# Reading a Helical Minibinder Against RimI, Swap by Swap

The target is the ribosomal protein S18 acetylase RimI from Actinomycetes.

Target sequence: MSDQIIDVFKADRLDAAARLFVSVFNAEPWNDRWSEASVRARLADVVATPGFVGVALQAGQDLHGFAIGHTEQWFTGRHFLLQEMCVRTDLQRQGVGAALLDALEARLVDVEQIYLLTEQDGAARRGAAQRFYERCGFRAARRTGVMTKRIPPMP

Starting minibinder, 67 residues: SRPVLEAAKAELRRAYEEVKASGSPEVIERAREIIRSMAARYGPGLTPAEREEVIQAQLEVISAMLQ

Predicted starting complex, target first:
Amino acid sequence: MSDQIIDVFKADRLDAAARLFVSVFNAEPWNDRWSEASVRARLADVVATPGFVGVALQAGQDLHGFAIGHTEQWFTGRHFLLQEMCVRTDLQRQGVGAALLDALEARLVDVEQIYLLTEQDGAARRGAAQRFYERCGFRAARRTGVMTKRIPPMP
Amino acid sequence: SRPVLEAAKAELRRAYEEVKASGSPEVIERAREIIRSMAARYGPGLTPAEREEVIQAQLEVISAMLQ
């Protein structure tokens, strides 16, 4: 209990973060198909992004959660894109996510807003992430959406 | 400045001890409000290095909220 410490997310945590990410996002309700290698590559890209900021909940050698992203320059000021947010499944709904966001915000300097992409399918279980972020002060954007275009695979 | 830094750290130390003594929702919310206010209240008087010390103390308070 007293061993859980929130600190900065350091690159030497990438292997532990990848294992945690797989255990969370390959399970219900997300049911992704990440390998540890693909997660590690994803997280390494985030860490290497200019403006990277991250925090982690550590318990000894274990990683119980993390929040990572990067700052971006905008014409009104700086924005932070929260790229990955992960809490060990059995620790969810115990305030860990809110604590990670509090810690992240404490580290953001001259940032006027945080934004993120999350699922909004409307199903009760799928909407849990949106409800969590709303409790933390986020609001769904009213005038901004996501546009996608498929790039066909090379022959 | 050193006096601004010490005042900020003293306030965070008191918040830390209060959270450790009681995990009540009221105590935790007070500590969160203190944390959210630190940049506006103390930031103008802190060097970048002093700001990092304050942030570390804030992380200790937040960590205590999870205990």

Every structure and every binding outcome below was computed; none was measured in a laboratory.

## E52Y, Q58A, S63E

Three swaps on the binder's helix 3 were made together in the starting design. The E52Y, Q58A, S63E form of the binder was predicted to grip the target far less tightly, so the starting design stayed the current lead. There, Glu52 formed a salt bridge with the target's Arg107, Ser63 hydrogen-bonded to the backbone of the target's Ile6, and Gln58 made only slight contact with Ala106. The model could not place the variant with confidence, so no new contacts can be read. Tyr52 lacks the negative charge that paired with Arg107, which may have contributed, but the three swaps cannot be separated.

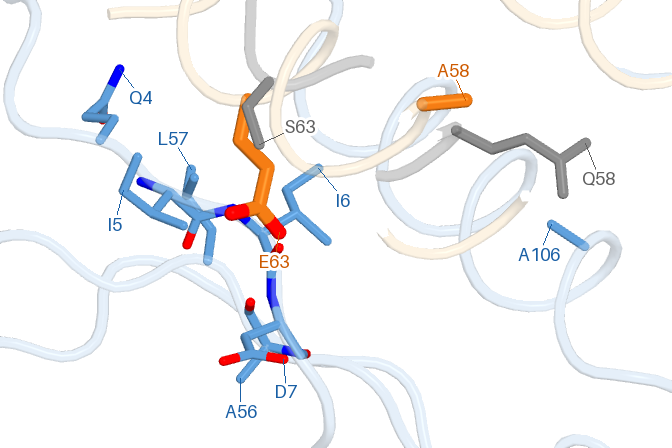
Close-up of S63E and Q58A laid onto the earlier design's pose, near target residues Ile6, Leu57 and Ala106; the old side chains are gray, the new ones orange and the target blue. Dashes in these pictures mark polar contacts in a single prediction; the description keeps to bonds found in a majority of the models.

## L59F

This variant changed one helix 3 residue of the starting design. Entry for L59F: relative to the current lead, predicted binding deteriorated sharply, and the swap was dropped. Leu59 had packed against the target's Ala103. With phenylalanine there, the model gave no reliable placement of the binder. Phenylalanine is larger and aromatic, so it may have needed room that this version of the complex did not offer.

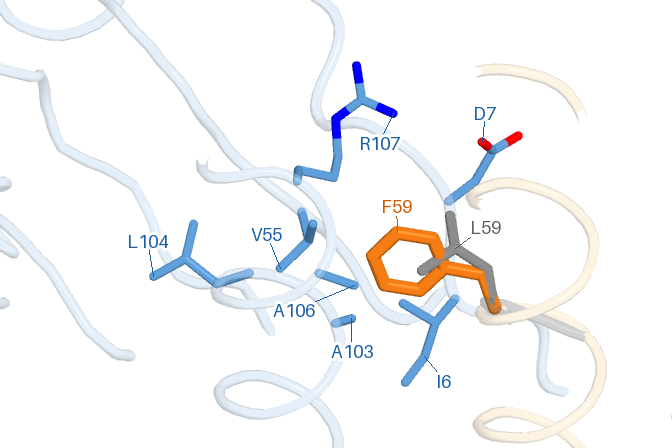
Close-up of L59F laid onto the earlier design's pose, near target residues Ile6, Asp7, Ala103 and Arg107.

## R32H

Here the swap was on helix 2 of the starting design. Making R32H in this binder sent predicted binding to the target far down, and the lead did not change. Arg32 had formed a salt bridge with the target's Asp102. No trustworthy pose remained to show what His32 did instead. Histidine is shorter than arginine and mostly uncharged at neutral pH, so it was probably a poor partner for an aspartate. As the only change, this swap accounts for the whole predicted loss.

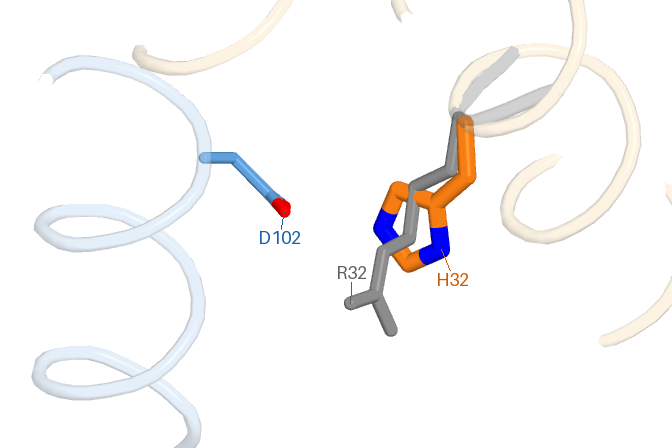
Close-up of R32H laid onto the earlier design's pose, beside the target's Asp102.

## Q58V, L59I, L66F

Three more helix 3 swaps were combined in the starting design. Regarding the target, the Q58V, L59I, L66F variant was predicted to be a far worse binder than the current lead, and none of it was kept. Leu66 had packed on the target's Ile6, Leu57, Val96 and Ala99, Leu59 on Ala103, and Gln58 had lightly touched Ala106. The model settled on no dependable arrangement for the replacements. Phe66 is bulkier than leucine and may not have suited that greasy patch, though the other two swaps could equally have done the damage.

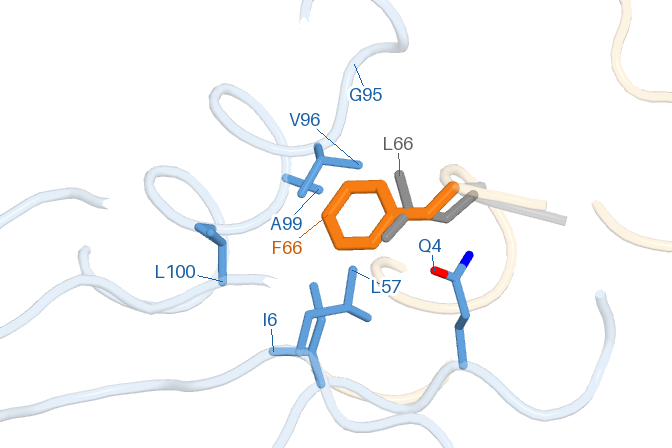
Close-up of L66F laid onto the earlier design's pose, near target residues Ile6, Leu57, Val96 and Ala99.

## E52A, I55L, Q58F, I62Y

Four helix 3 positions changed at once, again in the starting design. The E52A, I55L, Q58F, I62Y form was predicted to grip the target far less tightly, leaving the lead as it was. Glu52 had its salt bridge with the target's Arg107, and Ile55 packed on that same arginine. Ile62 packed on Ile6, Ala99, Asp102 and Ala103, while Gln58 made a marginal contact with Ala106. The variant's own contacts were too uncertain to interpret. Tyr62 brought extra bulk and a polar hydroxyl to a mostly greasy spot, a plausible but unproven part of the loss.

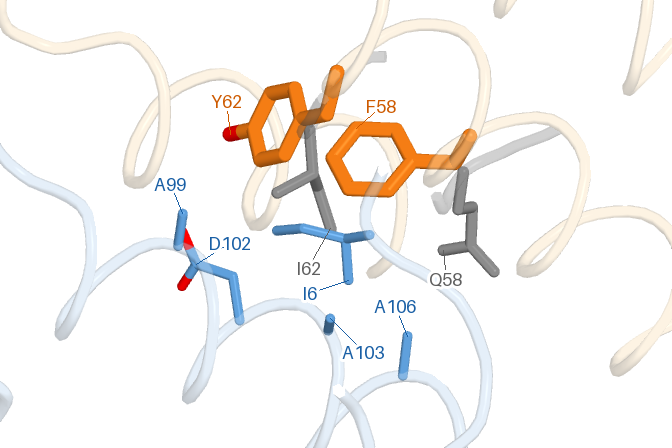
Close-up of I62Y and Q58F laid onto the earlier design's pose, near target residues Ile6, Ala99, Asp102, Ala103 and Ala106.

## A39R

This single swap was on helix 2 of the starting design. Entry for A39R: relative to the current lead, predicted binding improved, and the swap was carried forward. Ala39 had made no lasting contact with the target. Arg39 was modelled hydrogen-bonding to the backbone of the target's Glu105 and Leu108. The likely reason is that a long, polar side chain could make hydrogen bonds that alanine's small methyl group cannot.

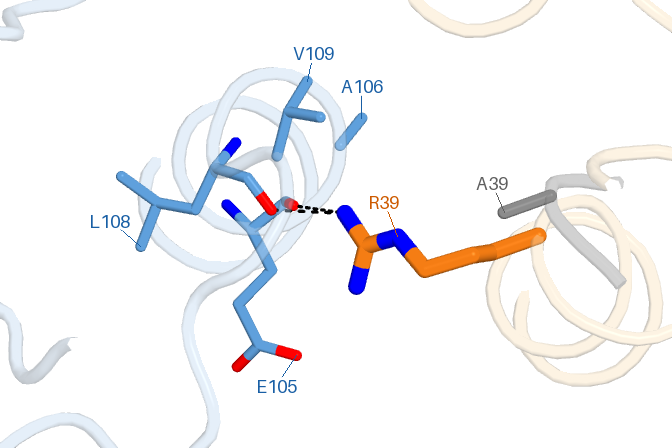
Close-up of A39R near target residues Glu105, Ala106, Leu108 and Val109.

## R39S, L59I, I62Y, S63P

One helix 2 swap and three on helix 3 were tested in the A39R design, now the lead. Making R39S, L59I, I62Y and S63P in this binder sent predicted binding far down, so all four were dropped. The lead used Arg39 to hydrogen-bond to the backbone of the target's Glu105 and Leu108, and Ser63 to do so at Ile6. Leu59 packed on Ala103, and Ile62 on Ala99, Asp102 and Ala103. None of the four new side chains could be placed with confidence. Ser39 is much shorter than arginine and probably could not reach as far, but the blame cannot be divided.

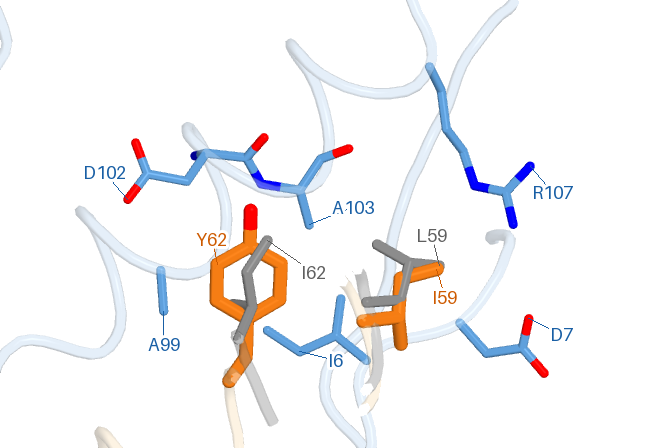
Close-up of I62Y and L59I near target residues Ile6, Ala99, Asp102 and Ala103.

## Q56D

A single helix 3 residue was changed in the A39R design. Regarding the target, the Q56D variant was predicted to be a worse binder than the current lead, a plain loss rather than a large one, and it was not kept. Gln56 had only grazed the target's Arg107, and Asp56 made no stable contact at all. An acid near an arginine might have been expected to help, so charge alone does not explain the result, and the loss of so slight a contact explains little.

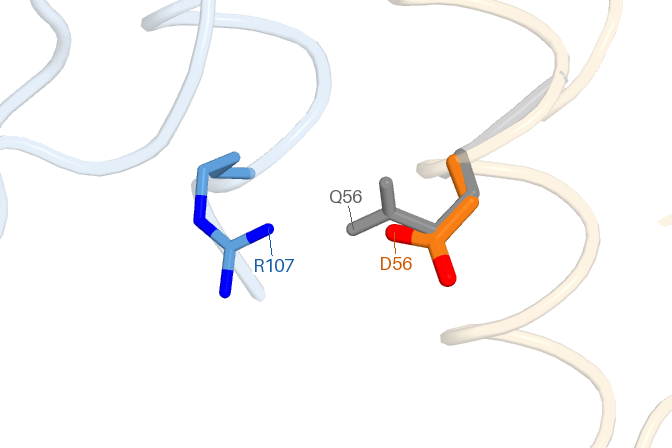
Close-up of Q56D near the target's Arg107.

## R39K, E52F, I62A

This variant joined one helix 2 swap to two on helix 3, still in the A39R design. The R39K, E52F, I62A form of the binder was predicted to grip the target far less tightly, and the lead held. At stake were Arg39's hydrogen bonds to the backbone of the target's Glu105 and Leu108, Glu52's salt bridge with Arg107, and Ile62's packing on Ala99, Asp102 and Ala103. No firm pose emerged to show their replacements. Ala62 offers much less greasy surface than isoleucine, which may have mattered. Whether Lys39 alone would be tolerated stays open.

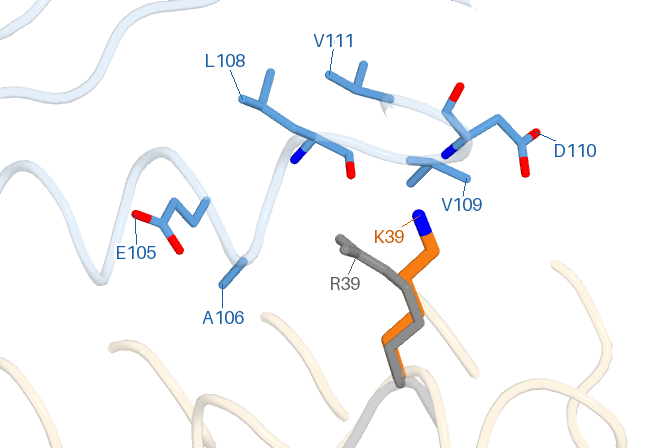
Close-up of R39K laid onto the earlier design's pose, near target residues Glu105, Ala106, Leu108 and Val109.

## R39Y

Position 39 on helix 2 was now changed alone. Entry for R39Y: relative to the current lead, predicted binding deteriorated sharply, and Arg39 stayed. The arginine had been hydrogen-bonding to the backbone of the target's Glu105 and Leu108, and the model found no convincing pose with tyrosine. Tyrosine is aromatic and uncharged, with far less hydrogen-bonding capacity than arginine, so it was probably a poor stand-in. This single swap ties the predicted loss to position 39 itself.

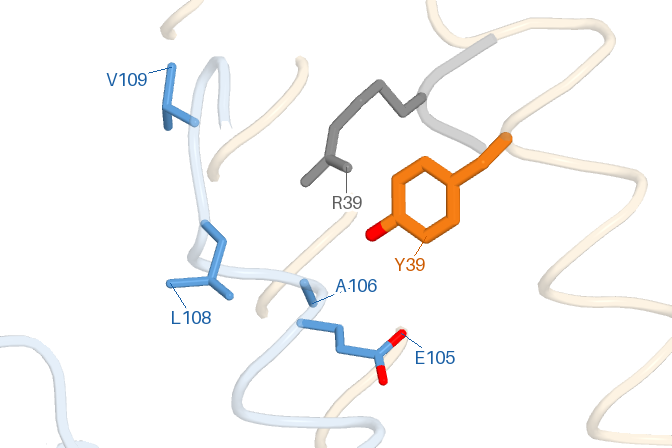
Close-up of R39Y near target residues Glu105, Ala106, Leu108 and Val109.

## R51P

This swap lay near the start of helix 3 in the A39R design. Making R51P in this binder sent predicted binding far down, so it was not adopted. Arg51 had packed on the target's Val109. With proline in its place, the modelled complex was no longer reliable. Proline fits poorly into many helical positions, so the swap may have disturbed the helix that carries much of the interface, as well as removing a side-chain contact.

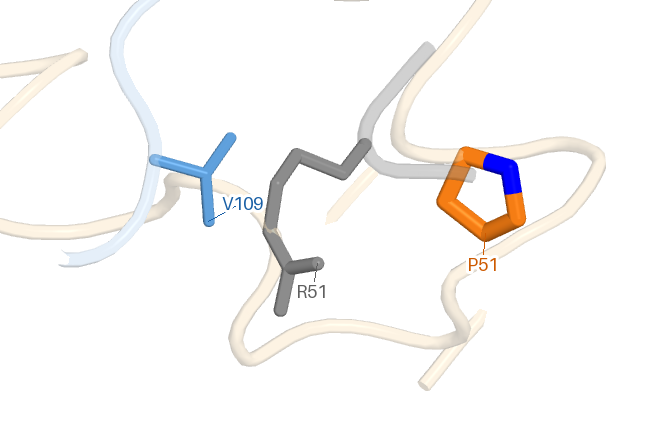
Close-up of R51P laid onto the earlier design's pose, beside the target's Val109.

## E52D, I55N, Q58M

Three helix 3 swaps were combined in the A39R design. Regarding the target, the E52D, I55N, Q58M variant was predicted to be a far worse binder than the current lead, and nothing was carried over. Glu52 had held its salt bridge with the target's Arg107, Ile55 packed on Ala106 and Arg107, and Gln58 brushed Ala106. The new contacts could not be resolved. Asn55 is polar where isoleucine was greasy, which probably weakened packing. Asp52 kept the negative charge on a shorter side chain, but its separate effect is unknown.

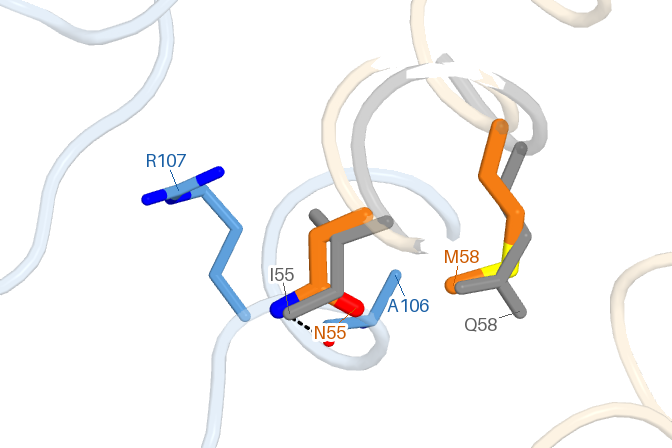
Close-up of I55N and Q58M near target residues Ala106 and Arg107.

## L59F, with Arg39 present

The helix 3 swap first tried in the starting design was now made in the A39R design. The L59F form of the binder was predicted to grip the target more tightly, and it became the current lead. Leu59 had packed on the target's Ala103 alone. Phe59 packed on Ile6, Asp7, Ala103 and Arg107, and the binder's Ile62 also gained contact with Ile6. The larger aromatic ring probably offered more surface for packing. Arg39 was the only difference between the two backgrounds, so L59F's predicted effect depended on context, though the contacts do not show how.

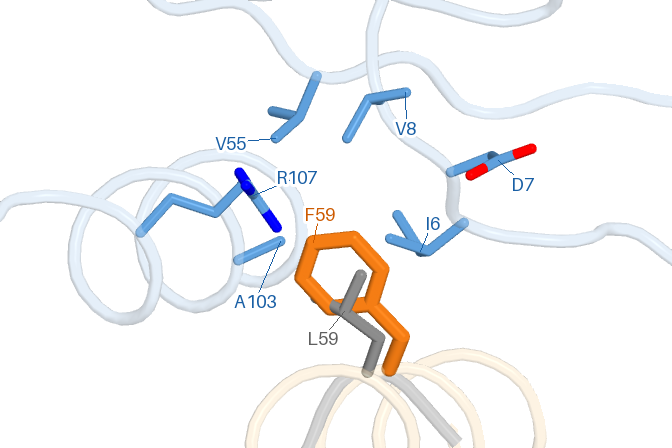
Close-up of L59F near target residues Ile6, Asp7, Ala103 and Arg107.

## P3E, Y16K, I62L

Two helix 1 swaps, P3E and Y16K, joined I62L on helix 3 in the new lead. Entry for P3E, Y16K, I62L: relative to the current lead, predicted binding improved, and all three swaps were carried forward. Neither helix 1 position touched the target before or after. Leu62 packed on the target's Ile6, Ala99, Asp102 and Ala103, just as Ile62 had. Arg51 lost its packing on Val109, so that contact was not essential to the prediction. The listed contacts do not explain the gain, and no single swap can claim it.

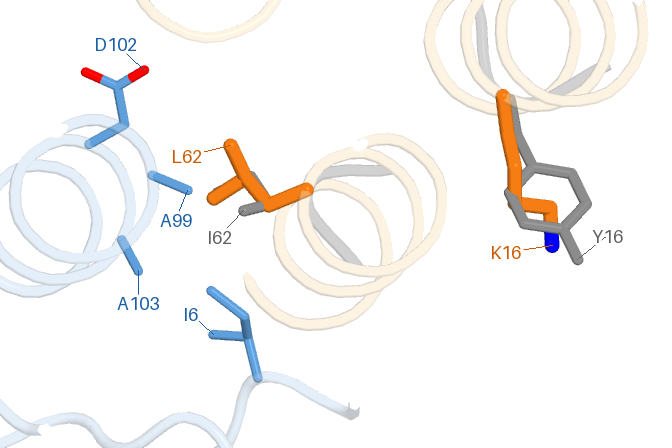
Close-up of I62L and Y16K, with target residues Ile6, Ala99, Asp102 and Ala103.

## I55V

One helix 3 residue was changed in the lead that now held Leu62. Making I55V in this binder left predicted binding about where it was, and the lead kept Ile55. Ile55 had packed on the target's Ala106 and Arg107, while Val55 packed on Arg107 only. Valine is slightly smaller but still greasy, which may be why the swap was tolerated.

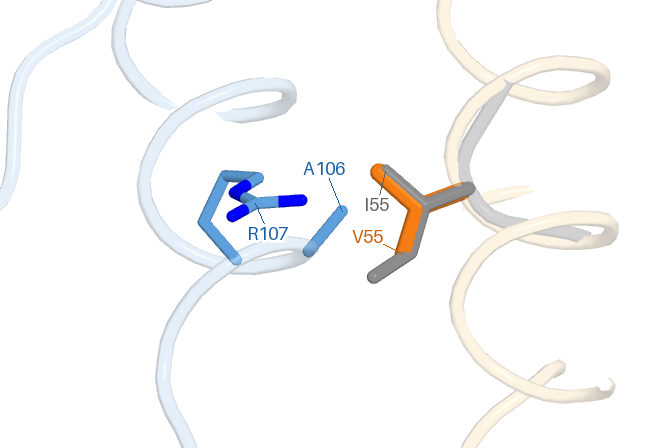
Close-up of I55V near target residues Ala106 and Arg107.

## E60K

This swap reversed a charge on helix 3 of the same lead. Regarding the target, the E60K variant was predicted to be about as good a binder as the current lead, and it was not carried forward. Neither Glu60 nor Lys60 touched the target. Elsewhere, the binder's Arg36 gained a salt bridge with the target's Asp102, while Leu62 lost its packing on Ile6. That gain and loss may have roughly cancelled.

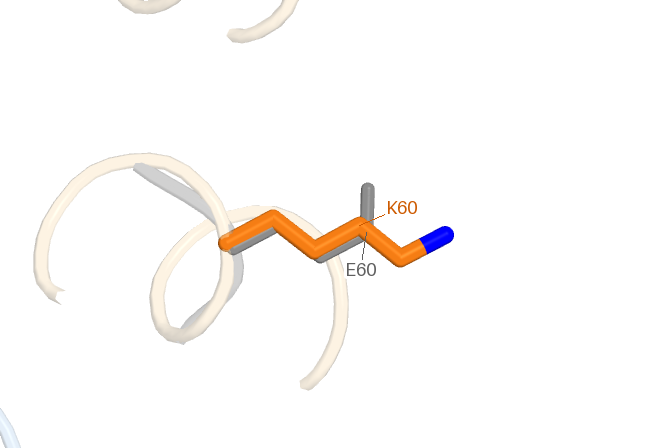
Close-up of E60K, with no target residue near enough to be drawn.

## Q58W, S63N, L66F, Q67Y

Three helix 3 swaps and one in the loop at the binder's end went into the same lead. The Q58W, S63N, L66F, Q67Y form was predicted to grip the target far less tightly, and all four were dropped. Ser63 had hydrogen-bonded to the backbone of the target's Ile6, and Gln67 to that of Gln4. Leu66 used its own backbone to hydrogen-bond to Gln4, and its side chain packed on Ile6, Leu57, Val96 and Ala99. Gln58 was barely in contact with Ala106. No clear pose showed what replaced these interactions. Three of the new side chains were bulky aromatics, so crowding is possible, but the cause cannot be isolated.

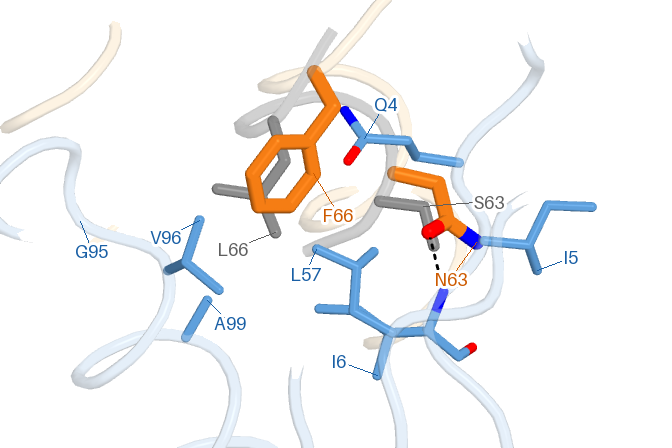
Close-up of L66F and S63N near target residues Gln4, Ile6, Leu57, Val96 and Ala99.

## E29R, I35V, R41K, E60K

Three helix 2 swaps were combined with E60K on helix 3, in the lead with Phe59 and Leu62. Entry for E29R, I35V, R41K, E60K: relative to the current lead, predicted binding improved, and all four were carried forward. None of the changed residues touched the target before or after. Instead, the binder's unchanged Arg36 packed on the target's Asp102 and formed salt bridges with Asp102 and Glu105. Those opposite-charge pairs probably helped. E60K alone had brought the Asp102 salt bridge without a predicted gain, so the improvement belongs to the combination.

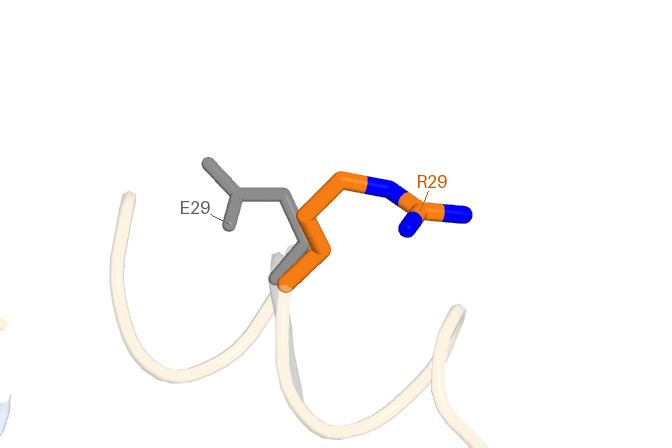
Close-up of E29R, with no target residue near enough to be drawn.

## The best design

That last variant was the best overall, and was predicted to bind far better than the starting design. It carries P3E, Y16K, E29R, I35V, A39R, R41K, L59F, E60K and I62L.

Final sequence: SREVLEAAKAELRRAKEEVKASGSPEVIRRAREIVRSMRAKYGPGLTPAEREEVIQAQFKVLSAMLQ

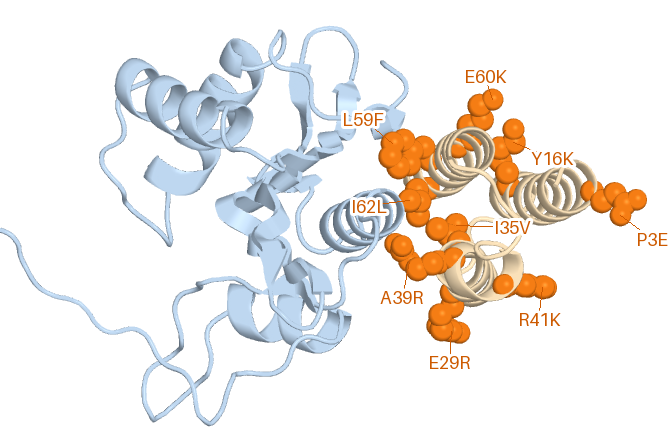
The whole final complex, with the target pale blue, the binder pale orange, and the side chains that differ from the start shown as orange spheres.

## What this target wants from a binder

The predictions favor a basic helix 2 facing the target's acidic residues. Arginine is best supported at binder positions 32 and 39, where R32H and R39Y each caused a large predicted loss alone. Arg36, never varied, paired with the target's Asp102 and Glu105 in the final model.

On helix 3, the predictions favor greasy side chains facing the target's Ile6, Ala99 and Ala103. Phenylalanine suits position 59, but only with Arg39 shown to be present. Position 62 accepted leucine within a successful combination, while tyrosine and alanine appeared only in failed ones. Position 55 tolerated isoleucine or valine. Leu66 is worth keeping, although L66F was never tested alone.

Keeping Glu52 opposite the target's Arg107, and the hydrogen-bonding Ser63 and Gln67, is also the cautious choice. Every replacement there fell in a combination with a large predicted loss, so their individual importance is unproven. The same uncertainty covers position 58.

The clearest things to avoid are proline at position 51 and aspartate at 56. Swaps away from the interface can accompany predicted gains, as at positions 3, 16, 29, 35, 41 and 60, but their separate contributions remain unknown. A swap that fails in one background may also deserve another test after a neighboring region changes, as L59F showed.